The target is the bacterial addiction module toxin RelE: MTCAAYRVDRRPEYRQDLNAIEAWIAQDNASAAIDMWLWIDGQVDHLADPNFPRRTSTRVNGAHELVAHENYIVYFDQNEDQCVVTVHAVVHVARITPPPFHR

The starting binder is a nanobody, numbered sequentially along its chain: QVQLVESGGGSVQAGGSLRLSCAASGSTLSDYSYGWFRQAPGKEREGVAALKTNTGSTYYADSVKGRFTVSLDNAKNTVYLQMNSLKPEDTALYYCAAYEKPKPGKPGPPPPVYWGQGTQVTVSA

In silico complex, binder last:
Amino acid sequence: MTCAAYRVDRRPEYRQDLNAIEAWIAQDNASAAIDMWLWIDGQVDHLADPNFPRRTSTRVNGAHELVAHENYIVYFDQNEDQCVVTVHAVVHVARITPPPFHR
Amino acid sequence: QVQLVESGGGSVQAGGSLRLSCAASGSTLSDYSYGWFRQAPGKEREGVAALKTNTGSTYYADSVKGRFTVSLDNAKNTVYLQMNSLKPEDTALYYCAAYEKPKPGKPGPPPPVYWGQGTQVTVSA
């Protein structure tokens, strides 16, 4: 069944990652930290649109990637039966290792 | 043309409360997301809170979490910052700002596109 829209479910791990990114930026530029928080989480909102590109990760088997910013990649998967996108993590590209989540 | 006008600032003793209002005109609240910022004398402007109008999701700086609440009233086209348990270190000029919603395929994050002129909050010990 083709989904008309996806519900975007943000895992606690993603929220922790996003808050840590904000906190790290805020140490150097307190006003820019909110700009980035809104930007990354706003790009994640686009995953609700079934026409928004779903790129398969070459780094994490079975996951999808969203390049939310040149320095930040969001990892997610999706359930086509329930029309749910599950957002697991956001990682700085300089610190990229396999995301700490399990399928 | 979007205009943002803050109000509700003033002087209050520590432990008190204030509610700031950010009245928007020239657009609907749902066209933007909003941030609250503050700048104390001699310090850089810092982000305090944000509200995504499409989802209702909020962000709070650690220094205000649990004490401040952002909300909106679509009928009045106004964003609010409820500030409770105020401390002298909350003394600052408070601004609201509007962000364009992120567009796919664009570089970001852009800064806010509209700023209010600010409202003063002074918290005495």

Every structure here is computed, and every verdict on binding is a prediction drawn from those structures, not a measurement.

## Step 1: Positions 50, 57, 59 and 111

In the binder's CDR2, Ala50 rests against target Leu38, Ser57 grazes target Trp37, and Tyr59 hydrogen-bonds to target Glu22 while covering Ile34 and Trp37. CDR3's Pro111 skims target Asp35. Say we introduce Ala50→Gly, Ser57→Thr, Tyr59→Asn and Pro111→Gly. Predicted gain, loss, or no real change in binding?

Result: No real change is predicted, so the starting sequence remains our working design. Thr57 settles against Trp37, but Gly50 leaves Leu38, and Asn59 gives up Ile34 and the hydrogen bond. Gains and losses may cancel.

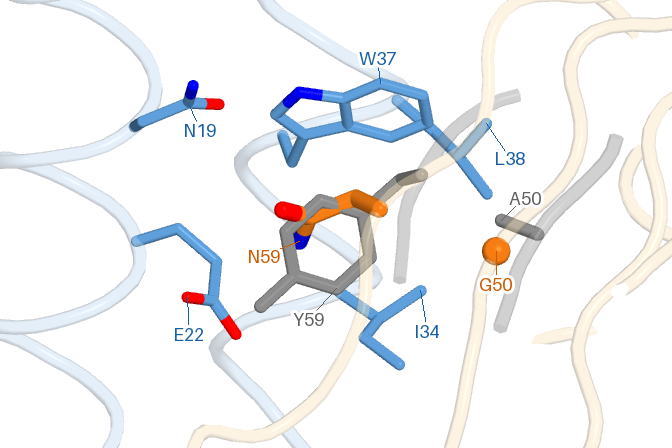
Tyr59→Asn and Ala50→Gly near target Glu22, Ile34, Trp37 and Leu38, with old side chains gray, new ones orange and target residues blue. Here and below, any dashes link polar atoms that lie close in one sampled model; the description keeps to bonds found in a majority of the models.

## Step 2: Positions 33, 59, 108 and 109

CDR1's Ser33 brushes target Leu38, and Tyr59 bonds to target Glu22. In CDR3, Gly108's backbone hydrogen-bonds to target His69, while Pro109 nestles against target Asp35, Met36 and Trp39. What do Ser33→Val, Tyr59→Arg, Gly108→Trp and Pro109→Leu do to predicted affinity?

Result: They lower it sharply and are discarded. No reliable binding arrangement emerges. Bulkier residues may crowd the CDR3 contact, but no single replacement can be blamed.

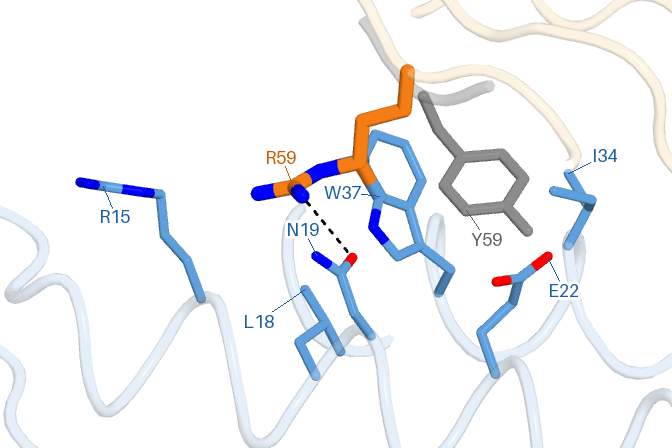
Tyr59→Arg near target Arg15, Glu22, Ile34 and Trp37.

## Step 3: Position 109

Binder Pro109 lies against target Asp35, Met36 and Trp39. In the model, does Pro109→Gly alone tighten or loosen the complex?

Result: It loosens the modelled complex greatly, leaving the binder's placement uncertain. Proline probably supplies both a nonpolar surface and a stiff backbone, and glycine offers neither. Pro109 stays.

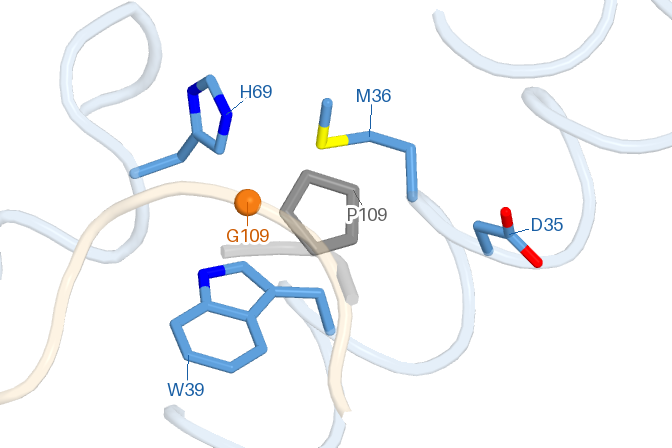
Pro109→Gly beside target Asp35, Met36, Trp39 and His69.

## Step 4: Position 106

CDR3's Lys106 only brushes target Trp39. Will Lys106→Arg let the binder engage more strongly in the prediction?

Result: No, about as strongly, so we keep lysine. Arginine is equally peripheral, which may explain the indifference. Elsewhere, binder Tyr59 loses its bond to target Glu22 without evident cost.

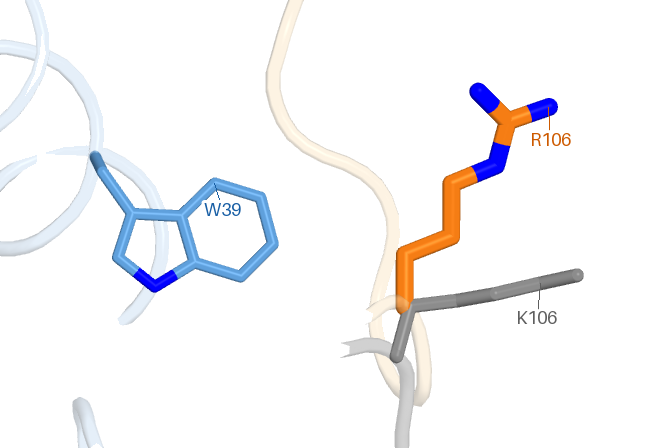
Lys106→Arg near target Trp39.

## Step 5: Position 108

Binder Gly108 makes a backbone hydrogen bond to target His69. Suppose we make Gly108→Ser. Should we expect gain, loss, or no real change?

Result: A predicted loss, so glycine stays. Serine only skims target Trp39 and His69, and the bond disappears. Glycine may permit a backbone shape or close approach that a side chain hinders.

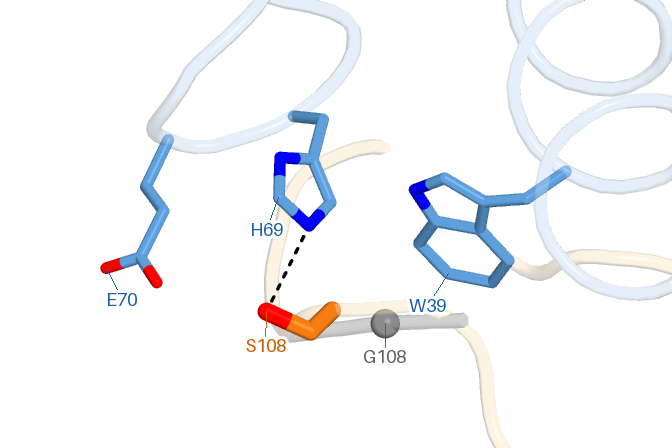
Gly108→Ser near target Trp39, His69 and Glu70.

## Step 6: Position 103

CDR3's Lys103 hydrogen-bonds through its backbone to target Gln43. What does Lys103→Arg do to computed affinity?

Result: It leaves it essentially unchanged and is not adopted. Arginine loses the bond and lightly touches target Trp39, Gln43 and His46, suggesting that this bond is dispensable.

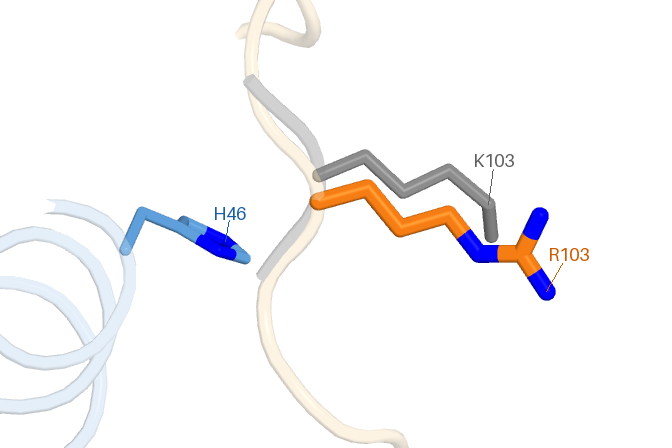
Lys103→Arg near target His46.

## Step 7: Positions 57 and 59

Binder Ser57 grazes target Trp37, and binder Tyr59 meets target Glu22, Ile34 and Trp37. Do Ser57→Pro and Tyr59→Glu tighten or loosen the modelled complex?

Result: They loosen it severely, with no dependable placement predicted, and are dropped. Glutamate could repel Glu22, and proline could distort the binder's backbone. This pair cannot separate those explanations.

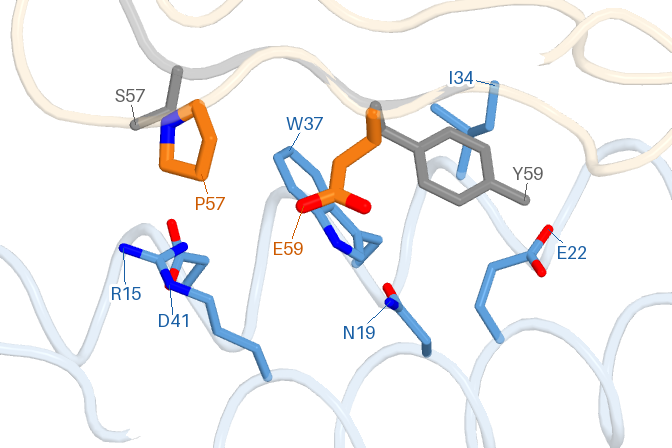
Tyr59→Glu and Ser57→Pro, laid onto the earlier design's pose, near target Glu22, Ile34 and Trp37.

## Step 8: Positions 52 and 103

CDR2's Lys52 forms salt bridges with target Asp41 and Asp45 and lies along Trp37 and Leu38, though near the target's positive Arg10. Binder Lys103 has its backbone bond to target Gln43. With Lys52→Val and Lys103→Trp, is the binder predicted to engage more strongly?

Result: No, far less strongly, and both lysines stay. Val52 touches the aspartates but cannot bond to them, while Trp103 loses the Gln43 bond. A nonpolar group against acidic residues is a plausible cause, though tryptophan may share the blame.

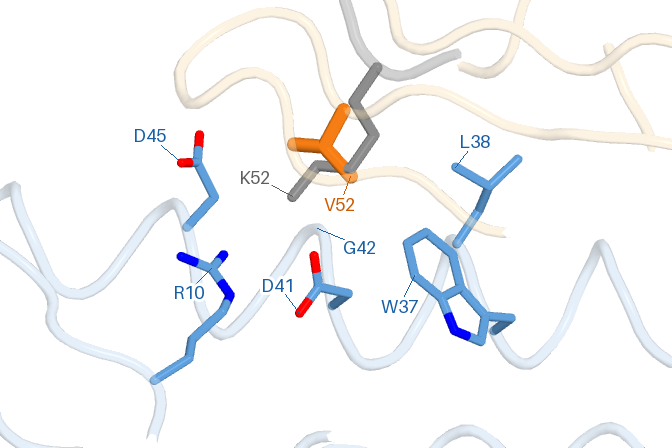
Lys52→Val among target Arg10, Trp37, Asp41 and Asp45.

## Step 9: Position 99

CDR3's Tyr99 sits against target Ile34, Asp35 and Leu38, hydrogen-bonding to Asp35. Say we remove its hydroxyl with Tyr99→Phe. Predicted gain, loss, or no real change?

Result: A predicted loss, so tyrosine stays. The ring keeps its neighbours, but the Asp35 bond goes, as does binder Tyr59's bond to target Glu22. Since the latter vanished harmlessly in step 4, Tyr99's hydroxyl probably matters more.

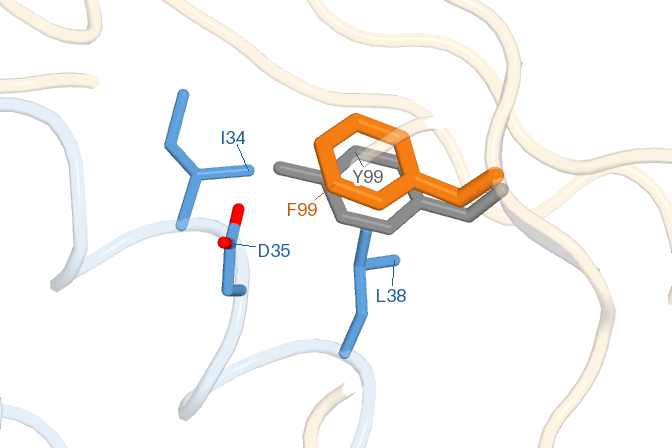
Tyr99→Phe against target Ile34, Asp35 and Leu38.

## Step 10: Position 107

CDR3's Pro107 makes only glancing contact with target Trp39. What does Pro107→Thr do to predicted affinity?

Result: It raises it, and Thr107 enters the working design. Threonine itself hardly meets the target. However, binder Gly105 gains a backbone hydrogen bond to target Gln43, and binder Lys106 now rests on target Val67 and His69. Removing proline's constraint probably lets the loop settle closer.

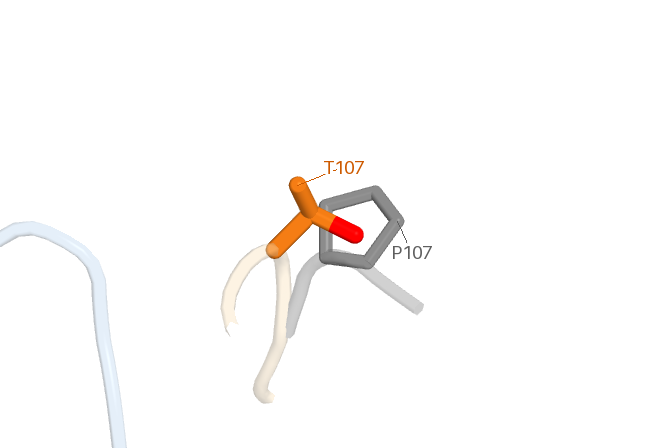
Pro107→Thr, with no target residue close enough to be drawn.

## Step 11: Positions 33 and 52

Binder Ser33 brushes target Leu38, while binder Lys52 pairs with target Asp41 and Asp45 near Arg10. In the model, do Ser33→Asn and Lys52→Asn tighten or loosen the complex?

Result: They tighten the modelled complex, and both are carried forward. Asn33 rests on Leu38, and Asn52 hydrogen-bonds to both aspartates. Unlike valine, asparagine can satisfy these acids, and unlike lysine, it brings no positive charge near Arg10. That may help, but neither replacement is tested alone.

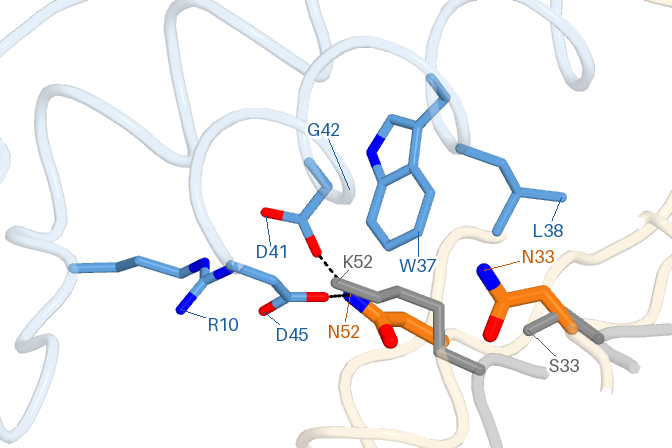
Lys52→Asn and Ser33→Asn near target Arg10, Leu38, Asp41 and Asp45.

## Step 12: Positions 103 and 106

Binder Lys103 bonds to target Gln43. Binder Lys106 now lies on target Val67 and His69, with a backbone-to-backbone bond to Glu70. Will Lys103→Pro and Lys106→Arg strengthen the predicted engagement?

Result: No, it stays about as strong, and the working design stands. Pro103 keeps the Gln43 bond and leans on target Trp39, while Arg106 reproduces lysine's contacts. Backbone bonds likely make these side chains fairly exchangeable.

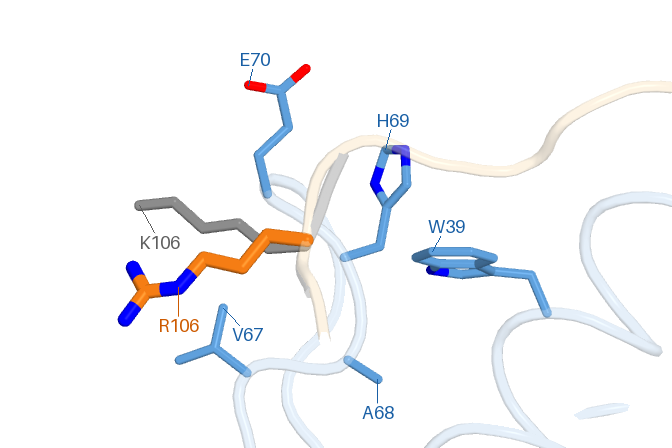
Lys106→Arg beside target Val67, His69 and Glu70.

## Step 13: Positions 34, 55, 59 and 106

In the binder, CDR1's Tyr34 skims target Leu38, and CDR2's Thr55 skims target Arg10, Asp41 and Asp45. Tyr59 covers target Asn19 and Trp37 and bonds to Glu22, while Lys106 holds target Val67, His69 and Glu70. Say we combine Tyr34→Ile, Thr55→Ser, Tyr59→Val and Lys106→Arg. Predicted gain, loss, or no real change?

Result: A predicted gain, and all four join the working design. Ser55 hydrogen-bonds to Asp41. Val59 still touches Glu22 and Trp37, and binder Ser57 moves against Trp37. Ile34 remains marginal, and Arg106 keeps lysine's contacts. A closer CDR2 fit may be responsible, but the credit cannot be assigned.

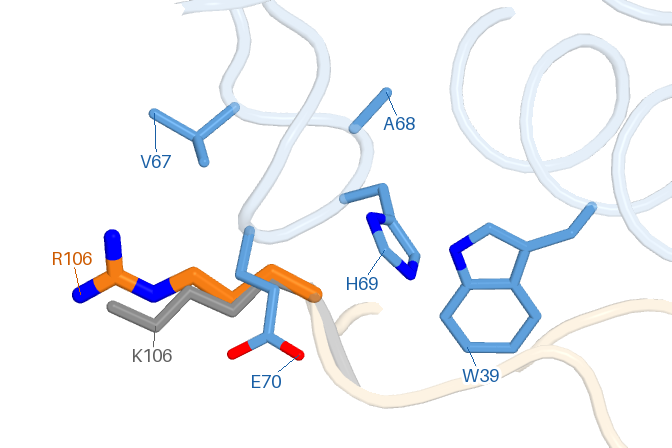
Lys106→Arg near target Trp39, Val67, His69 and Glu70.

## Step 14: Positions 57 and 58

Binder Ser57 now hydrogen-bonds to target Arg15 and touches Trp37, and its neighbour Thr58 grazes target Asn19 and Trp37. What do Ser57→Arg and Thr58→Leu do to computed affinity?

Result: They leave it about the same and are set aside. Arg57 lies against Arg15 and Trp37, but repulsion from target Arg10 and Arg15 may offset that contact. Leu58 hardly reaches the target.

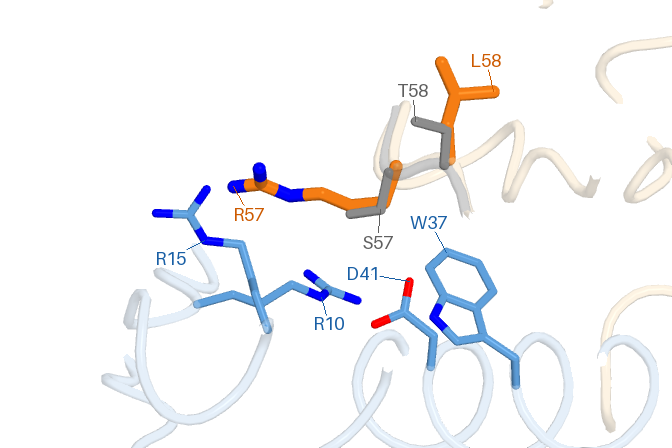
Ser57→Arg and Thr58→Leu near target Arg10, Arg15 and Trp37.

## Step 15: Position 57

Binder Ser57 still meets target Arg15 and Trp37. Does Ser57→Thr tighten or loosen the modelled complex?

Result: Neither; the prediction barely moves, and serine stays. Threonine keeps the Trp37 contact and bonds to target Asp41 instead of Arg15, apparently an even trade.

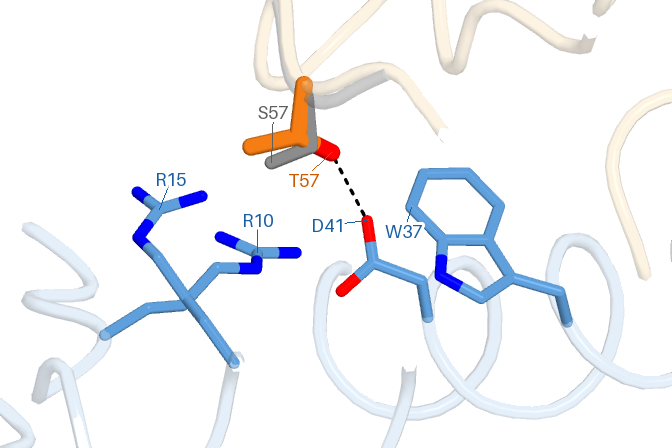
Ser57→Thr near target Arg15, Trp37 and Asp41.

## Step 16: Position 55

Binder Ser55 hydrogen-bonds to target Asp41. Will Ser55→Gly let the binder engage more strongly in the model?

Result: No, about as strongly, so serine is retained. Glycine makes no consistent contact, yet the prediction holds. The serine bond therefore seems optional, and unlikely to explain step 13 by itself.

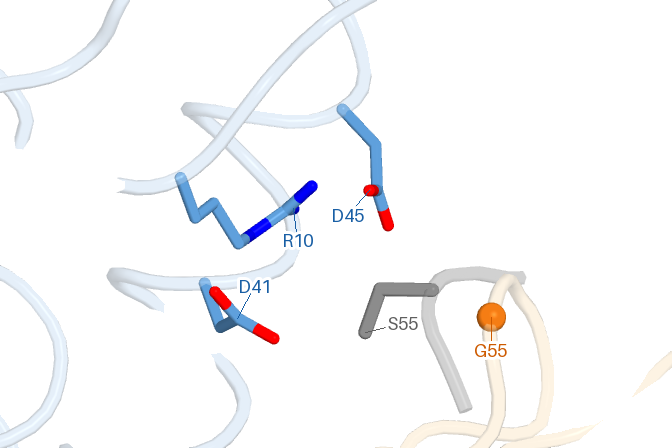
Ser55→Gly near target Arg10, Asp41 and Asp45.

## Step 17: Positions 35 and 112

CDR1's Gly35 lies just within reach of target Ile34, and CDR3's Pro112 brushes target Asp35. Say we make Gly35→Leu and Pro112→Tyr. Predicted gain, loss, or no real change?

Result: A large predicted loss, and both are rejected. Leu35 presses on target Ile34 and Leu38, while Tyr112 finds no lasting partner. In the binder's framework, Phe37 loses target Ser31 and Ile34, and Gly47 loses its backbone bond to target Ala30. Leucine may wedge the surfaces apart, although Tyr112 could also contribute.

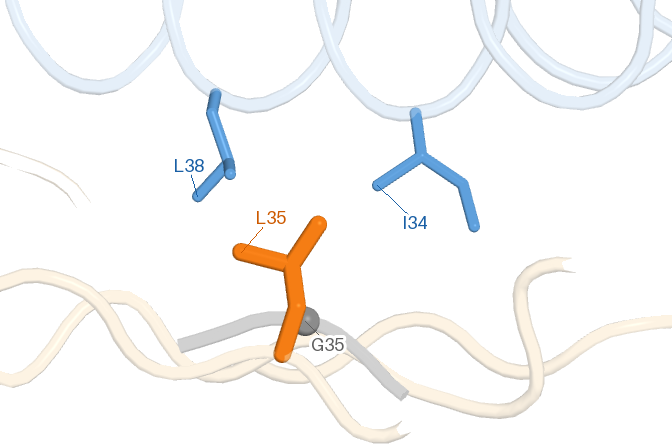
Gly35→Leu against target Ile34 and Leu38.

## What the target wants

The best design, from step 13, carries Ser33→Asn, Tyr34→Ile, Lys52→Asn, Thr55→Ser, Tyr59→Val, Lys106→Arg and Pro107→Thr. It is predicted to bind far better than the start, with a confidently modelled interface: QVQLVESGGGSVQAGGSLRLSCAASGSTLSDYNIGWFRQAPGKEREGVAALNTNSGSTVYADSVKGRFTVSLDNAKNTVYLQMNSLKPEDTALYYCAAYEKPKPGRTGPPPPVYWGQGTQVTVSA

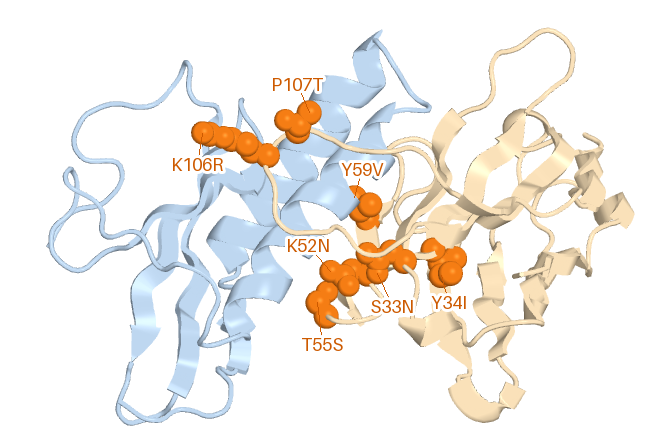
The whole final complex, with the target pale blue, the binder pale orange and side chains that differ from the start as orange spheres.

The predictions favor a binder that covers the target helix running from Ile34 to His46. In CDR3, they favor Tyr99 with its hydroxyl on target Asp35, Pro109 against target Met36 and Trp39, and glycine at 108 beside target His69. Threonine suits 107 better than proline, apparently helping the loop reach target Gln43 and Val67. Binder Pro102, Pro104 and Pro110 also line the interface but go untested.

In CDR2, the predictions favor a hydrogen-bond donor at 52 for target Asp41 and Asp45, with asparagine, alongside Asn33, the best option tried. Positions 55, 57, 103 and 106 tolerate some variety, and 59 needs no aromatic ring.

The predictions argue against stripping Tyr99's hydroxyl or Pro109's ring, or adding a side chain at 108. With less certainty, since these changes come in groups, they also discourage valine at 52, proline at 57, charge at 59, and bulk at 35 that could lift framework Phe37 and Gly47 off the target.